# Design review: a nanobody against a bacterial DUF2442 domain-containing protein

Target, the DUF2442 domain-containing protein: MREYYDEKIKDIVFVASEIICAKSVEPLENYRLLITFSNCEKKVYDALALLEKPNFAPLKNKAFFNTARVECGTVVWNDELDLCPEDLWEKSKTI

Starting nanobody, numbered sequentially along the chain: QVQLVESGGGLVQPGGRLRLSCAASGFGYYVYAMQWYRQSPGTERELVAAIRLFFGTTDYGDSVKGRFTISRDNAKTTVYLEMNSLKPEDTATYYCSAYRRFMTYWGRGTQVTVSS

Folding the sequences together gives this model.
């Protein structure tokens, strides 16, 4: 189903070339994110489930959660906290 | 240091089964997915199965659907490939990989040989 990904080269973005990616993000109340995707669709991602994971526990701080931004086609808070782009598209709900 | 260690390969008769394991260590952060690839001599590496670790979403190559199952432990440090109804064409080196932000990490591979 997926294109091959050669381990030696990082030139092929096997997922990004086939998948709609995030272009912008706006934090909403109740740990939700309004995401505009590359096809111009706007969807809402419910990040509440992330807070149950130890690595994502820092997002419980709403000021930090609200620093969400788009990098490399996905939502990022810092170098160690970001989301899978495929999950963003598949799990977000159309407005 | 990030490490991926595969185990469970071996020699098995057609129709047999094997269970591969890939233990991940050294990840101080969440990886998006872990995958199994395989490669036979003279061919390109091909995707066998993938699991996205946060939600557990799985995907399979067409030639293994219904025969192979990818799964993970609750700690998300080990992924498994349950291989059933093995055929000679499943003979290959099987590689574990982990993926995040366009970075792919690879294990050393484990050999699976299916022959009578």
């Amino acid at each position: 189903m997926r294109e091959y990904y050669d381990e030696k080269i990082k030139d092929i973005v096997f997922v990004a070339s086939e998948i709609i990616c995030a272009k912008s993000v706006e934090p909403l109340e109740n740990y939700r994110l309004l995401i505009t995707f590359s096809n111009c669709e706007k969807k809402v991602y419910d990040a509440l489930a992330l807070l149950e994971k130890p690595n994502f526990a820092p997002l419980k701080n709403k000021a930090f959660f609200n620093t969400a931004r788009v990098e490399c086609g996905t939502v990022v808070w810092n170098d160690e906290l970001d989301l899978c782009p495929e999950d963003l598209w598949e799990k977000s709900k159309t407005i | 240091q990030v490490q991926l260690v595969e185990s469970g390969g071996g020699l098995v008769q057609p129709g047999g089964r094997l269970r591969l394991s890939c233990a991940a260590s050294g990840f101080g952060y969440y990886v998006y997915a872990m995958q199994w690839y395989r490669q036979s001599p003279g061919t390109e590496r091909e995707l066998v199965a993938a699991i996205r670790l946060f939600f557990g979403t799985t995907d399979y190559g067409d030639s293994v659907k219904g025969r192979f199952t990818i799964s993970r432990d609750n700690a998300k440090t080990t992924v498994y490939l349950e291989m059933n109804s093995l055929k000679p064409e499943d003979t290959a080196t099987y590689y574990c990989s982990a993926y995040r932000r366009f970075m792919t990490y690879w294990g050393r591979g484990t050999q699976v040989t299916v022959s009578s």

None of these binders has been made or assayed, and all structures and binding effects are predictions.

## Round 1: T57M + Y99H + R101I

The binder's Thr57, in CDR2, grazes target Glu90 and Lys91. In CDR3, Tyr99 brushes target Val15 and Glu86, and Arg101 forms a salt bridge with target Asp82. For binding to the target, T57M + Y99H + R101I is predicted to be very harmful.

The variant has no reliable placement, so the starting design remains the incumbent. Isoleucine cannot pair with a carboxylate, a plausible cost, but the other mutations may share the blame.

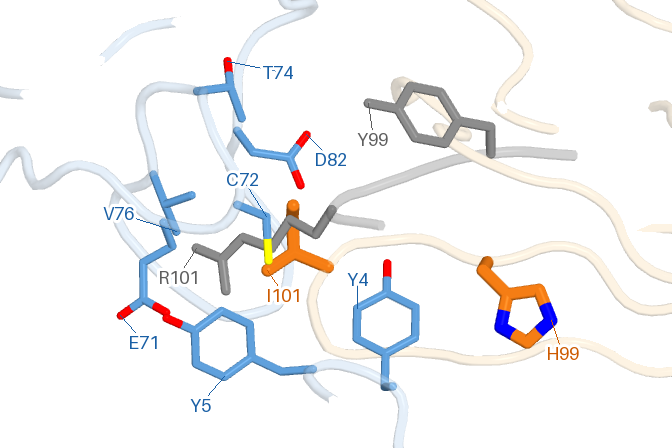
R101I and Y99H near target Glu71, Cys72 and Asp82, with old side chains gray, new ones orange and target residues blue. Throughout, dashed lines are the polar contacts of just the one model drawn; the discussion ignores those that don't recur across predictions.

## Round 2: R100V + R101Y + F102L

In CDR3, Arg100 and Arg101 both pair with target Asp82, Arg100 also hydrogen-bonds to the target's Asp79 backbone, and Phe102 rests against target Cys72. With R100V + R101Y + F102L, predicted affinity worsens sharply.

No dependable complex emerges. Stripping the loop's positive charge probably leaves this acidic patch without a partner.

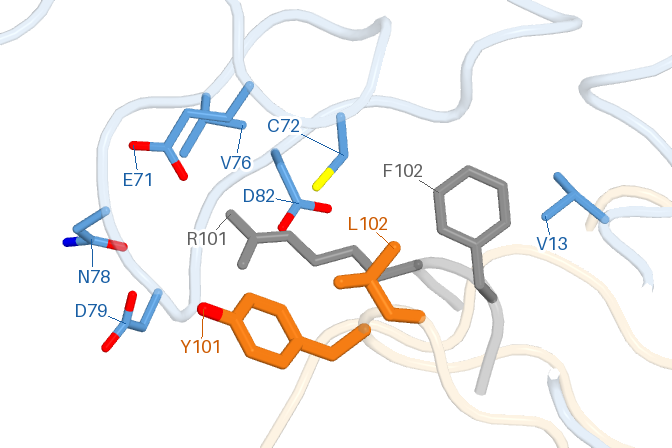
R101Y and F102L overlaid on the earlier pose, near target Cys72, Asp79 and Asp82.

## Round 3: G28A + F54M + F55Y

Gly28, in CDR1, has no persistent contact. In CDR2, Phe54 lies against target Leu50 and Lys53, and Phe55 against target Asp87 and Lys91. If G28A + F54M + F55Y is built in, the target is expected to find the binder a tighter partner.

The binder repositions, and this variant becomes the incumbent. Ala28 grazes target Glu80. Met54 keeps the old contacts and adds target Phe56, while Tyr55 keeps its own and gains a hydrogen bond and packing with target Tyr45. A flexible hydrophobic chain and an added hydroxyl could both help, though neither is isolated.

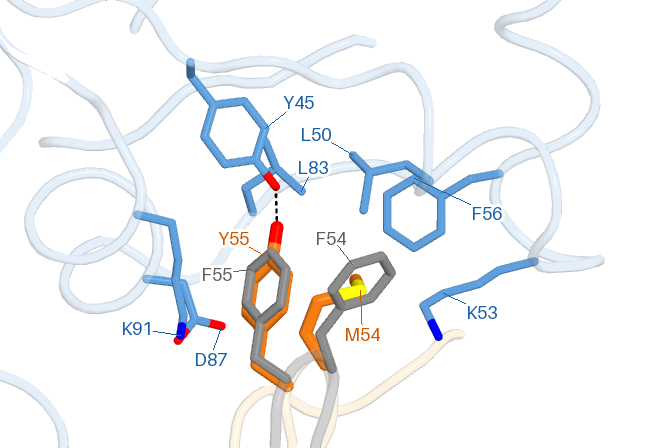
F54M and F55Y among target Tyr45, Leu50, Lys53, Phe56, Asp87 and Lys91.

## Round 4: T57L

Here T57L is examined alone, replacing the threonine that skims target Glu90 and Lys91. Modelled binding is greatly diminished by it.

The complex becomes uncertain, which such light contacts do not explain. A larger nonpolar group may suit this charged edge poorly, or threonine may support the shape of CDR2.

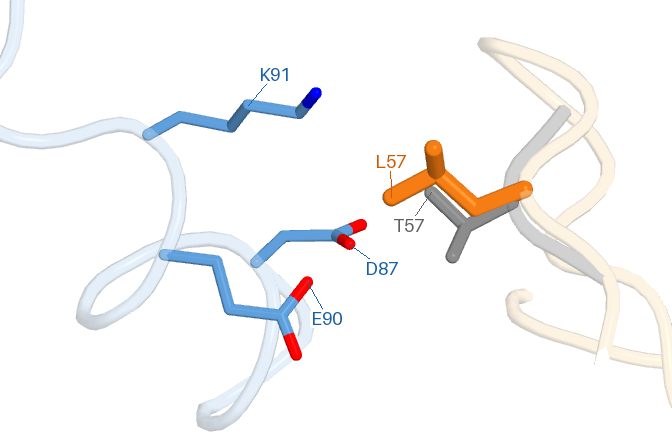
T57L overlaid on the earlier pose, beside target Asp87, Glu90 and Lys91.

## Round 5: Y32A + T57W + T104D

Tyr32, in CDR1, lies along target Asp82, Leu83, Cys84 and Pro85, hydrogen-bonding to Asp82 and the Leu83 backbone. Thr57 sits at the edge, and Thr104 in CDR3 has no lasting contact. Given Y32A + T57W + T104D, the variant is expected to fall far short of the incumbent.

It finds no convincing position. Alanine cannot cover the surface that the ring does, but the bulk at 57 is also suspect.

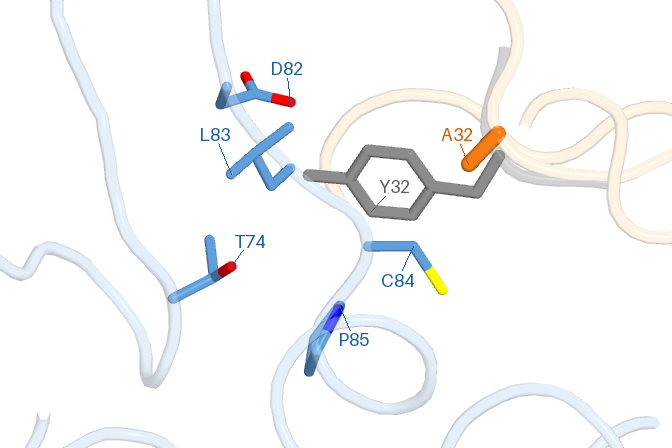
Y32A overlaid on the earlier pose, facing target Thr74 and Asp82 through Pro85.

## Round 6: D59T + R101Y + F102H

Asp59, in CDR2, makes no regular contact. Arg101 now pairs with target Glu71 as well as Asp82, and Phe102 leans on target Cys72. For binding, D59T + R101Y + F102H is computed to be strongly detrimental.

The docking is unreliable. Losing the Arg101 salt bridges is a likely contributor, although that mutation again has company.

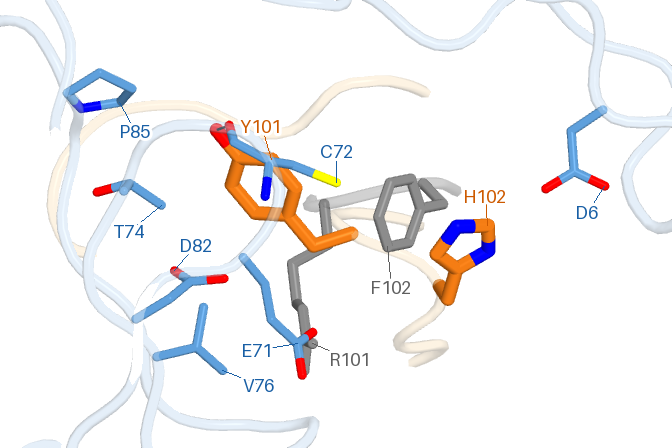
R101Y and F102H near target Glu71, Cys72, Asp82 and Pro85.

## Round 7: Y29S + T57K + F102R

Tyr29, in CDR1, lies against target Glu80, Thr57 lightly meets target Glu90 and Lys91, and Phe102 contacts target Cys72. Under Y29S + T57K + F102R, predicted affinity drops steeply.

No trustworthy arrangement is found. Two aromatic contacts are altered along with position 57, so the cause is unresolved, but extra positive charge evidently does not compensate.

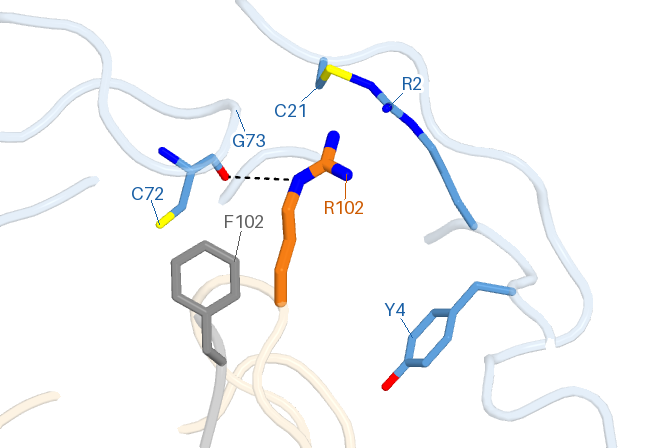
F102R near target Arg2, Tyr4, Cys21 and Cys72.

## Round 8: Y32F

Y32F removes only the hydroxyl from the tyrosine that covers target Asp82 through Pro85 and hydrogen-bonds to Asp82 and the Leu83 backbone. The target is expected to find this binder a much looser partner.

Even with the ring retained, the binder cannot be placed with confidence. This suggests that the site needs a hydrogen-bond donor as well as an aromatic surface.

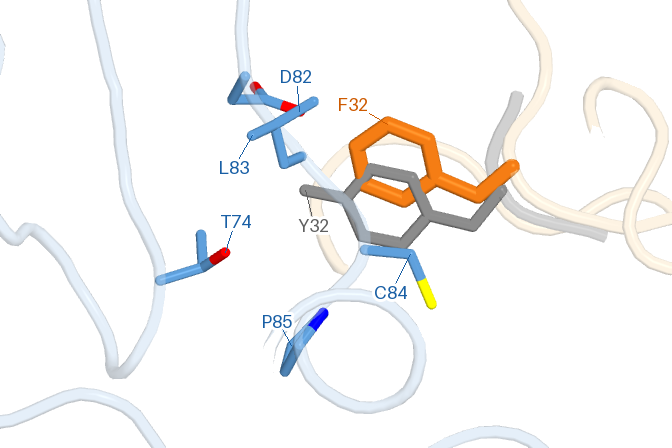
Y32F overlaid on the earlier pose, against target Thr74 and Asp82 through Pro85.

## Round 9: V31I + T57L + M103R

This round examines V31I + T57L + M103R. Val31 in CDR1 and Met103 in CDR3 have no stable contacts, while Thr57 just reaches target Glu90 and Lys91. Computed binding is severely reduced.

The placement is again unresolved. T57L does comparable damage alone, so the result says only that the other mutations do not rescue it.

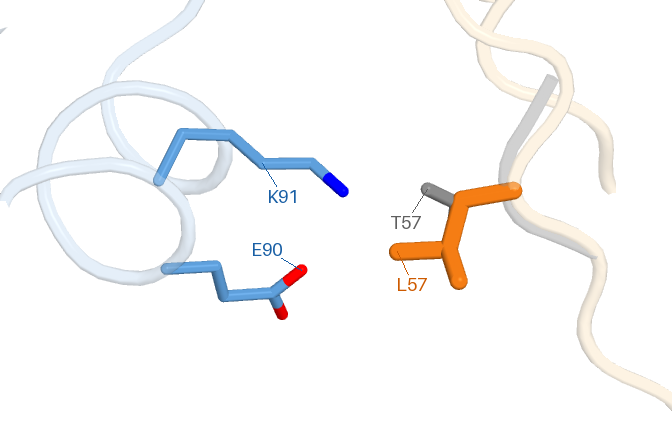
T57L overlaid on the earlier pose, next to target Glu90 and Lys91.

## Round 10: R52L + F102D + M103P

Arg52, in CDR2, forms salt bridges with target Glu86, Asp87 and Glu90. Phe102 touches target Cys72, and Met103 has no consistent partner. Given R52L + F102D + M103P, predicted binding falls well below the incumbent's.

No credible complex forms in the model. Leucine cannot balance the acidic cluster, aspartate brings negative charge toward an acidic surface, and proline may distort CDR3. Any of these could contribute.

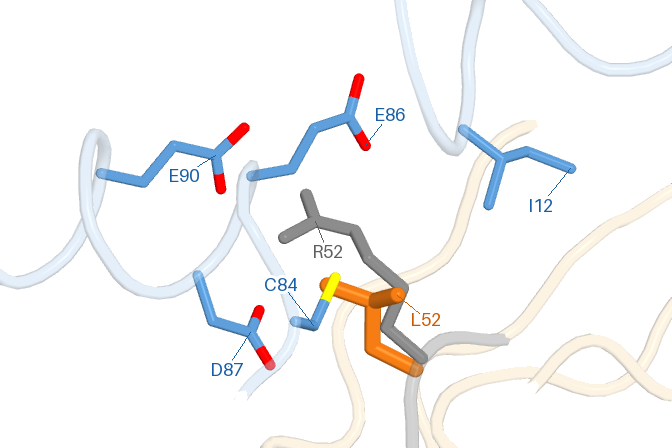
R52L overlaid on the earlier pose, near target Glu86, Asp87 and Glu90.

## Round 11: Y32W

Y32W puts an indole in place of the tyrosine that spans target Asp82 through Pro85 and bonds to Asp82 and the Leu83 backbone. For binding to the target, the mutation is predicted to be beneficial.

The binder shifts, and the variant becomes the incumbent. Trp32 covers the same stretch, adds target Thr74 and still hydrogen-bonds to Asp82, though the Leu83 backbone bond is gone. The indole likely succeeds by offering more surface while retaining a donor, which phenylalanine lacks.

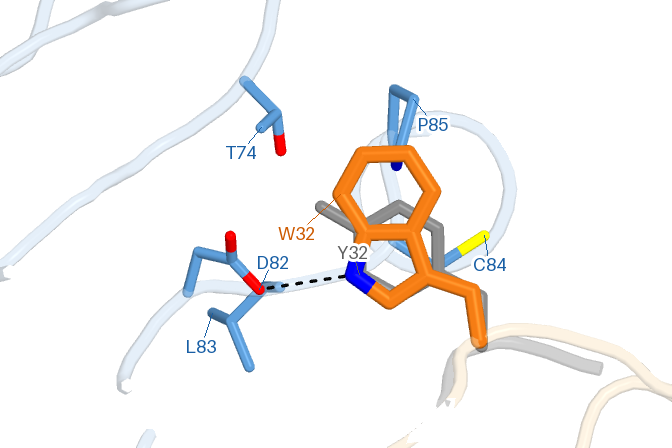
Y32W beside target Thr74, Asp82, Leu83, Cys84 and Pro85.

## Round 12: R100G

R100G deletes the side chain of the arginine that pairs with target Asp82 and bonds to the target's Asp79 backbone. Predicted affinity worsens greatly.

Gly100 holds no contact and the binder moves, with Tyr29 losing target Glu80 and Tyr30 losing target Phe56. Since the losses extend into CDR1, Arg100 appears to help orient the whole binder. Glycine may also loosen CDR3.

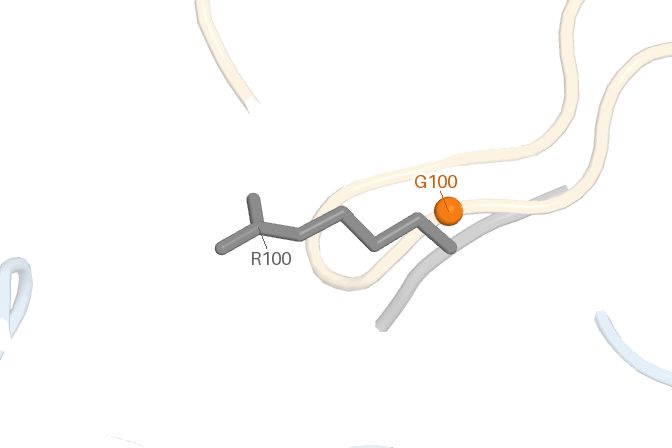
R100G with the earlier binder overlaid on the new pose, and no target residue near enough to draw.

## Round 13: W32Y + R52D + F102H

Trp32 covers target Thr74 and Asp82 through Pro85, Arg52 lies against target Glu86 and pairs with Asp87 and Glu90, and Phe102 meets target Cys72. With W32Y + R52D + F102H built in, the target is expected to find a far weaker partner.

The model settles on no firm placement. Returning to tyrosine gives up an earlier gain, and aspartate at 52 would probably repel the acidic cluster.

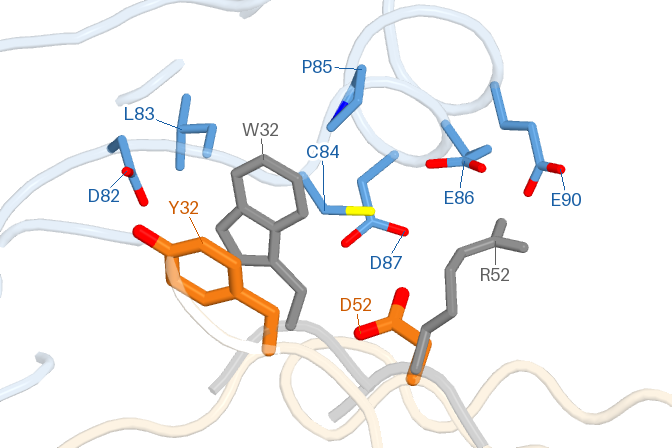
W32Y and R52D overlaid on the earlier pose, along target Asp82 through Asp87 and Glu90.

## Round 14: Y29D + W32F + R100L

Here Y29D + W32F + R100L is examined. Tyr29 rests on target Glu80, while Trp32 and Arg100 both engage target Asp82 amid their other contacts. Modelled binding is heavily diminished.

The binder's position is uncertain. Neither Phe32 nor Leu100 has a side chain that can bond to Asp82, consistent with rounds 8 and 12, and Asp29 may repel Glu80.

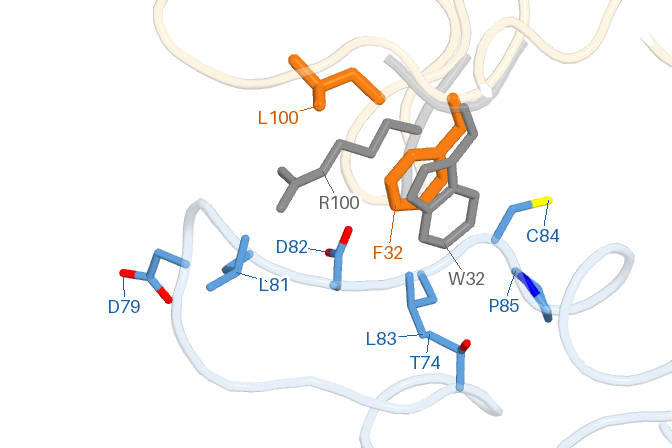
W32F and R100L overlaid on the earlier pose, near target Asp79 and Asp82 through Pro85.

## Round 15: R52K

R52K keeps the charge of the arginine that lies along target Glu86 and pairs with Asp87 and Glu90. The variant is expected to fall short of the incumbent in binding.

Lys52 forms salt bridges with Glu86, Asp87 and Glu90 but loses the packing against Glu86, while Phe102 gains target Pro85. The contacts do not clearly explain the decline. Arginine's broad, flat guanidinium may fit the cluster better than a compact amine.

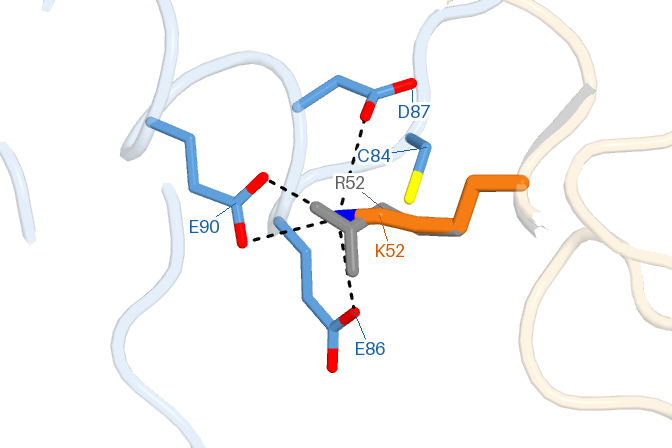
R52K with the earlier binder overlaid on the new pose, near target Glu86, Asp87 and Glu90.

## Round 16: M54D

M54D replaces the methionine nestled against target Leu50, Lys53 and Phe56. For binding, it is predicted to be highly damaging.

No reliable complex results. Despite the lysine, this patch seems to want hydrophobic contact, which methionine and phenylalanine supply and a short carboxylate does not.

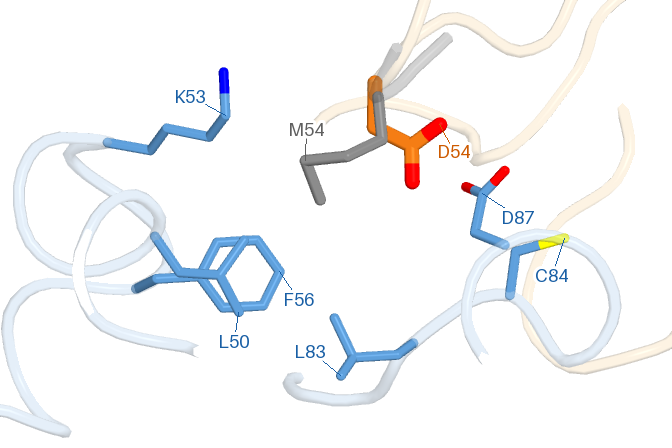
M54D overlaid on the earlier pose, near target Leu50, Lys53 and Phe56.

## Round 17: T104N

T104N changes a CDR3 threonine with no sustained target contact. Predicted affinity improves.

The variant becomes the incumbent. Asn104 only brushes target Ile9, but the binder resettles and Phe102 comes against target Pro85. The benefit may be indirect, through the loop's shape, since the light new contact explains little.

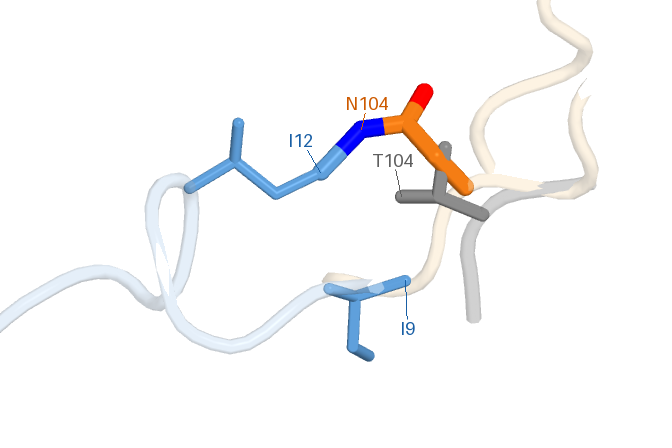
T104N with the earlier binder overlaid on the new pose, near target Ile9 and Ile12.

## Round 18: Y55F + R100W + F102K

Tyr55 hydrogen-bonds to target Tyr45 and lies against Asp87 and Lys91. Arg100 holds target Asp82 and the Asp79 backbone, and Phe102 rests on target Pro85. If Y55F + R100W + F102K is introduced, the target is expected to find a much looser partner.

The variant has no secure placement and is not kept. Losing Arg100 could suffice, judging by round 12, but the hydroxyl at 55 and the ring at 102 go too.

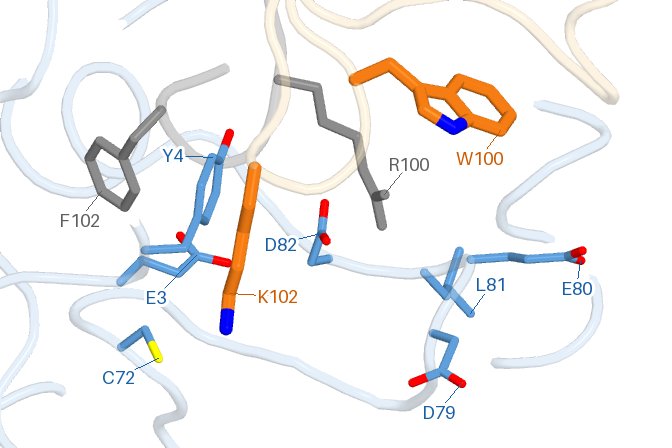
F102K and R100W overlaid on the earlier pose, near target Cys72, Asp79 and Asp82.

## What the predictions favor

The best design comes from round 17 and carries G28A + Y32W + F54M + F55Y + T104N. It is predicted to bind far better than the start, with a confidently modelled interface.

Final sequence: QVQLVESGGGLVQPGGRLRLSCAASGFAYYVWAMQWYRQSPGTERELVAAIRLMYGTTDYGDSVKGRFTISRDNAKTTVYLEMNSLKPEDTATYYCSAYRRFMNYWGRGTQVTVSS

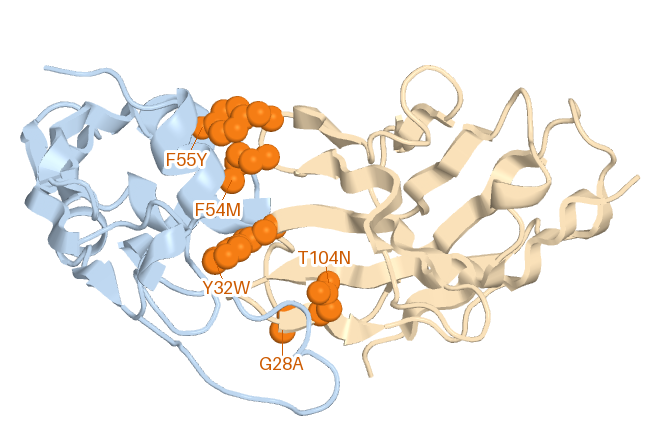
The final complex, with the target pale blue, the binder pale orange and side chains that differ from the start as orange spheres.

The predictions favor an aromatic hydrogen-bond donor at binder position 32, covering target Asp82 through Pro85, with tryptophan ahead of tyrosine. They favor arginine at 100, against target Asp82 and the Asp79 backbone, and arginine over lysine at 52, facing target Glu86, Asp87 and Glu90. Position 54 suits a hydrophobic side chain, methionine in the best design, against target Leu50, Lys53 and Phe56. Asparagine is preferred to threonine at 104, perhaps indirectly.

Other contacts are worth keeping, though no single mutation isolates them: Arg101 with target Glu71 and Asp82, Tyr55 with target Tyr45, Phe102 with target Pro85, Tyr29 with target Glu80, and Tyr30 with target Asn55 and Phe56.

The predictions argue against losing the donor at 32, removing the arginines that face the acidic patches, or putting an acid at 54. They also favor leaving Thr57 alone: it hardly contacts the target, yet every variant that enlarges it is predicted to bind far worse.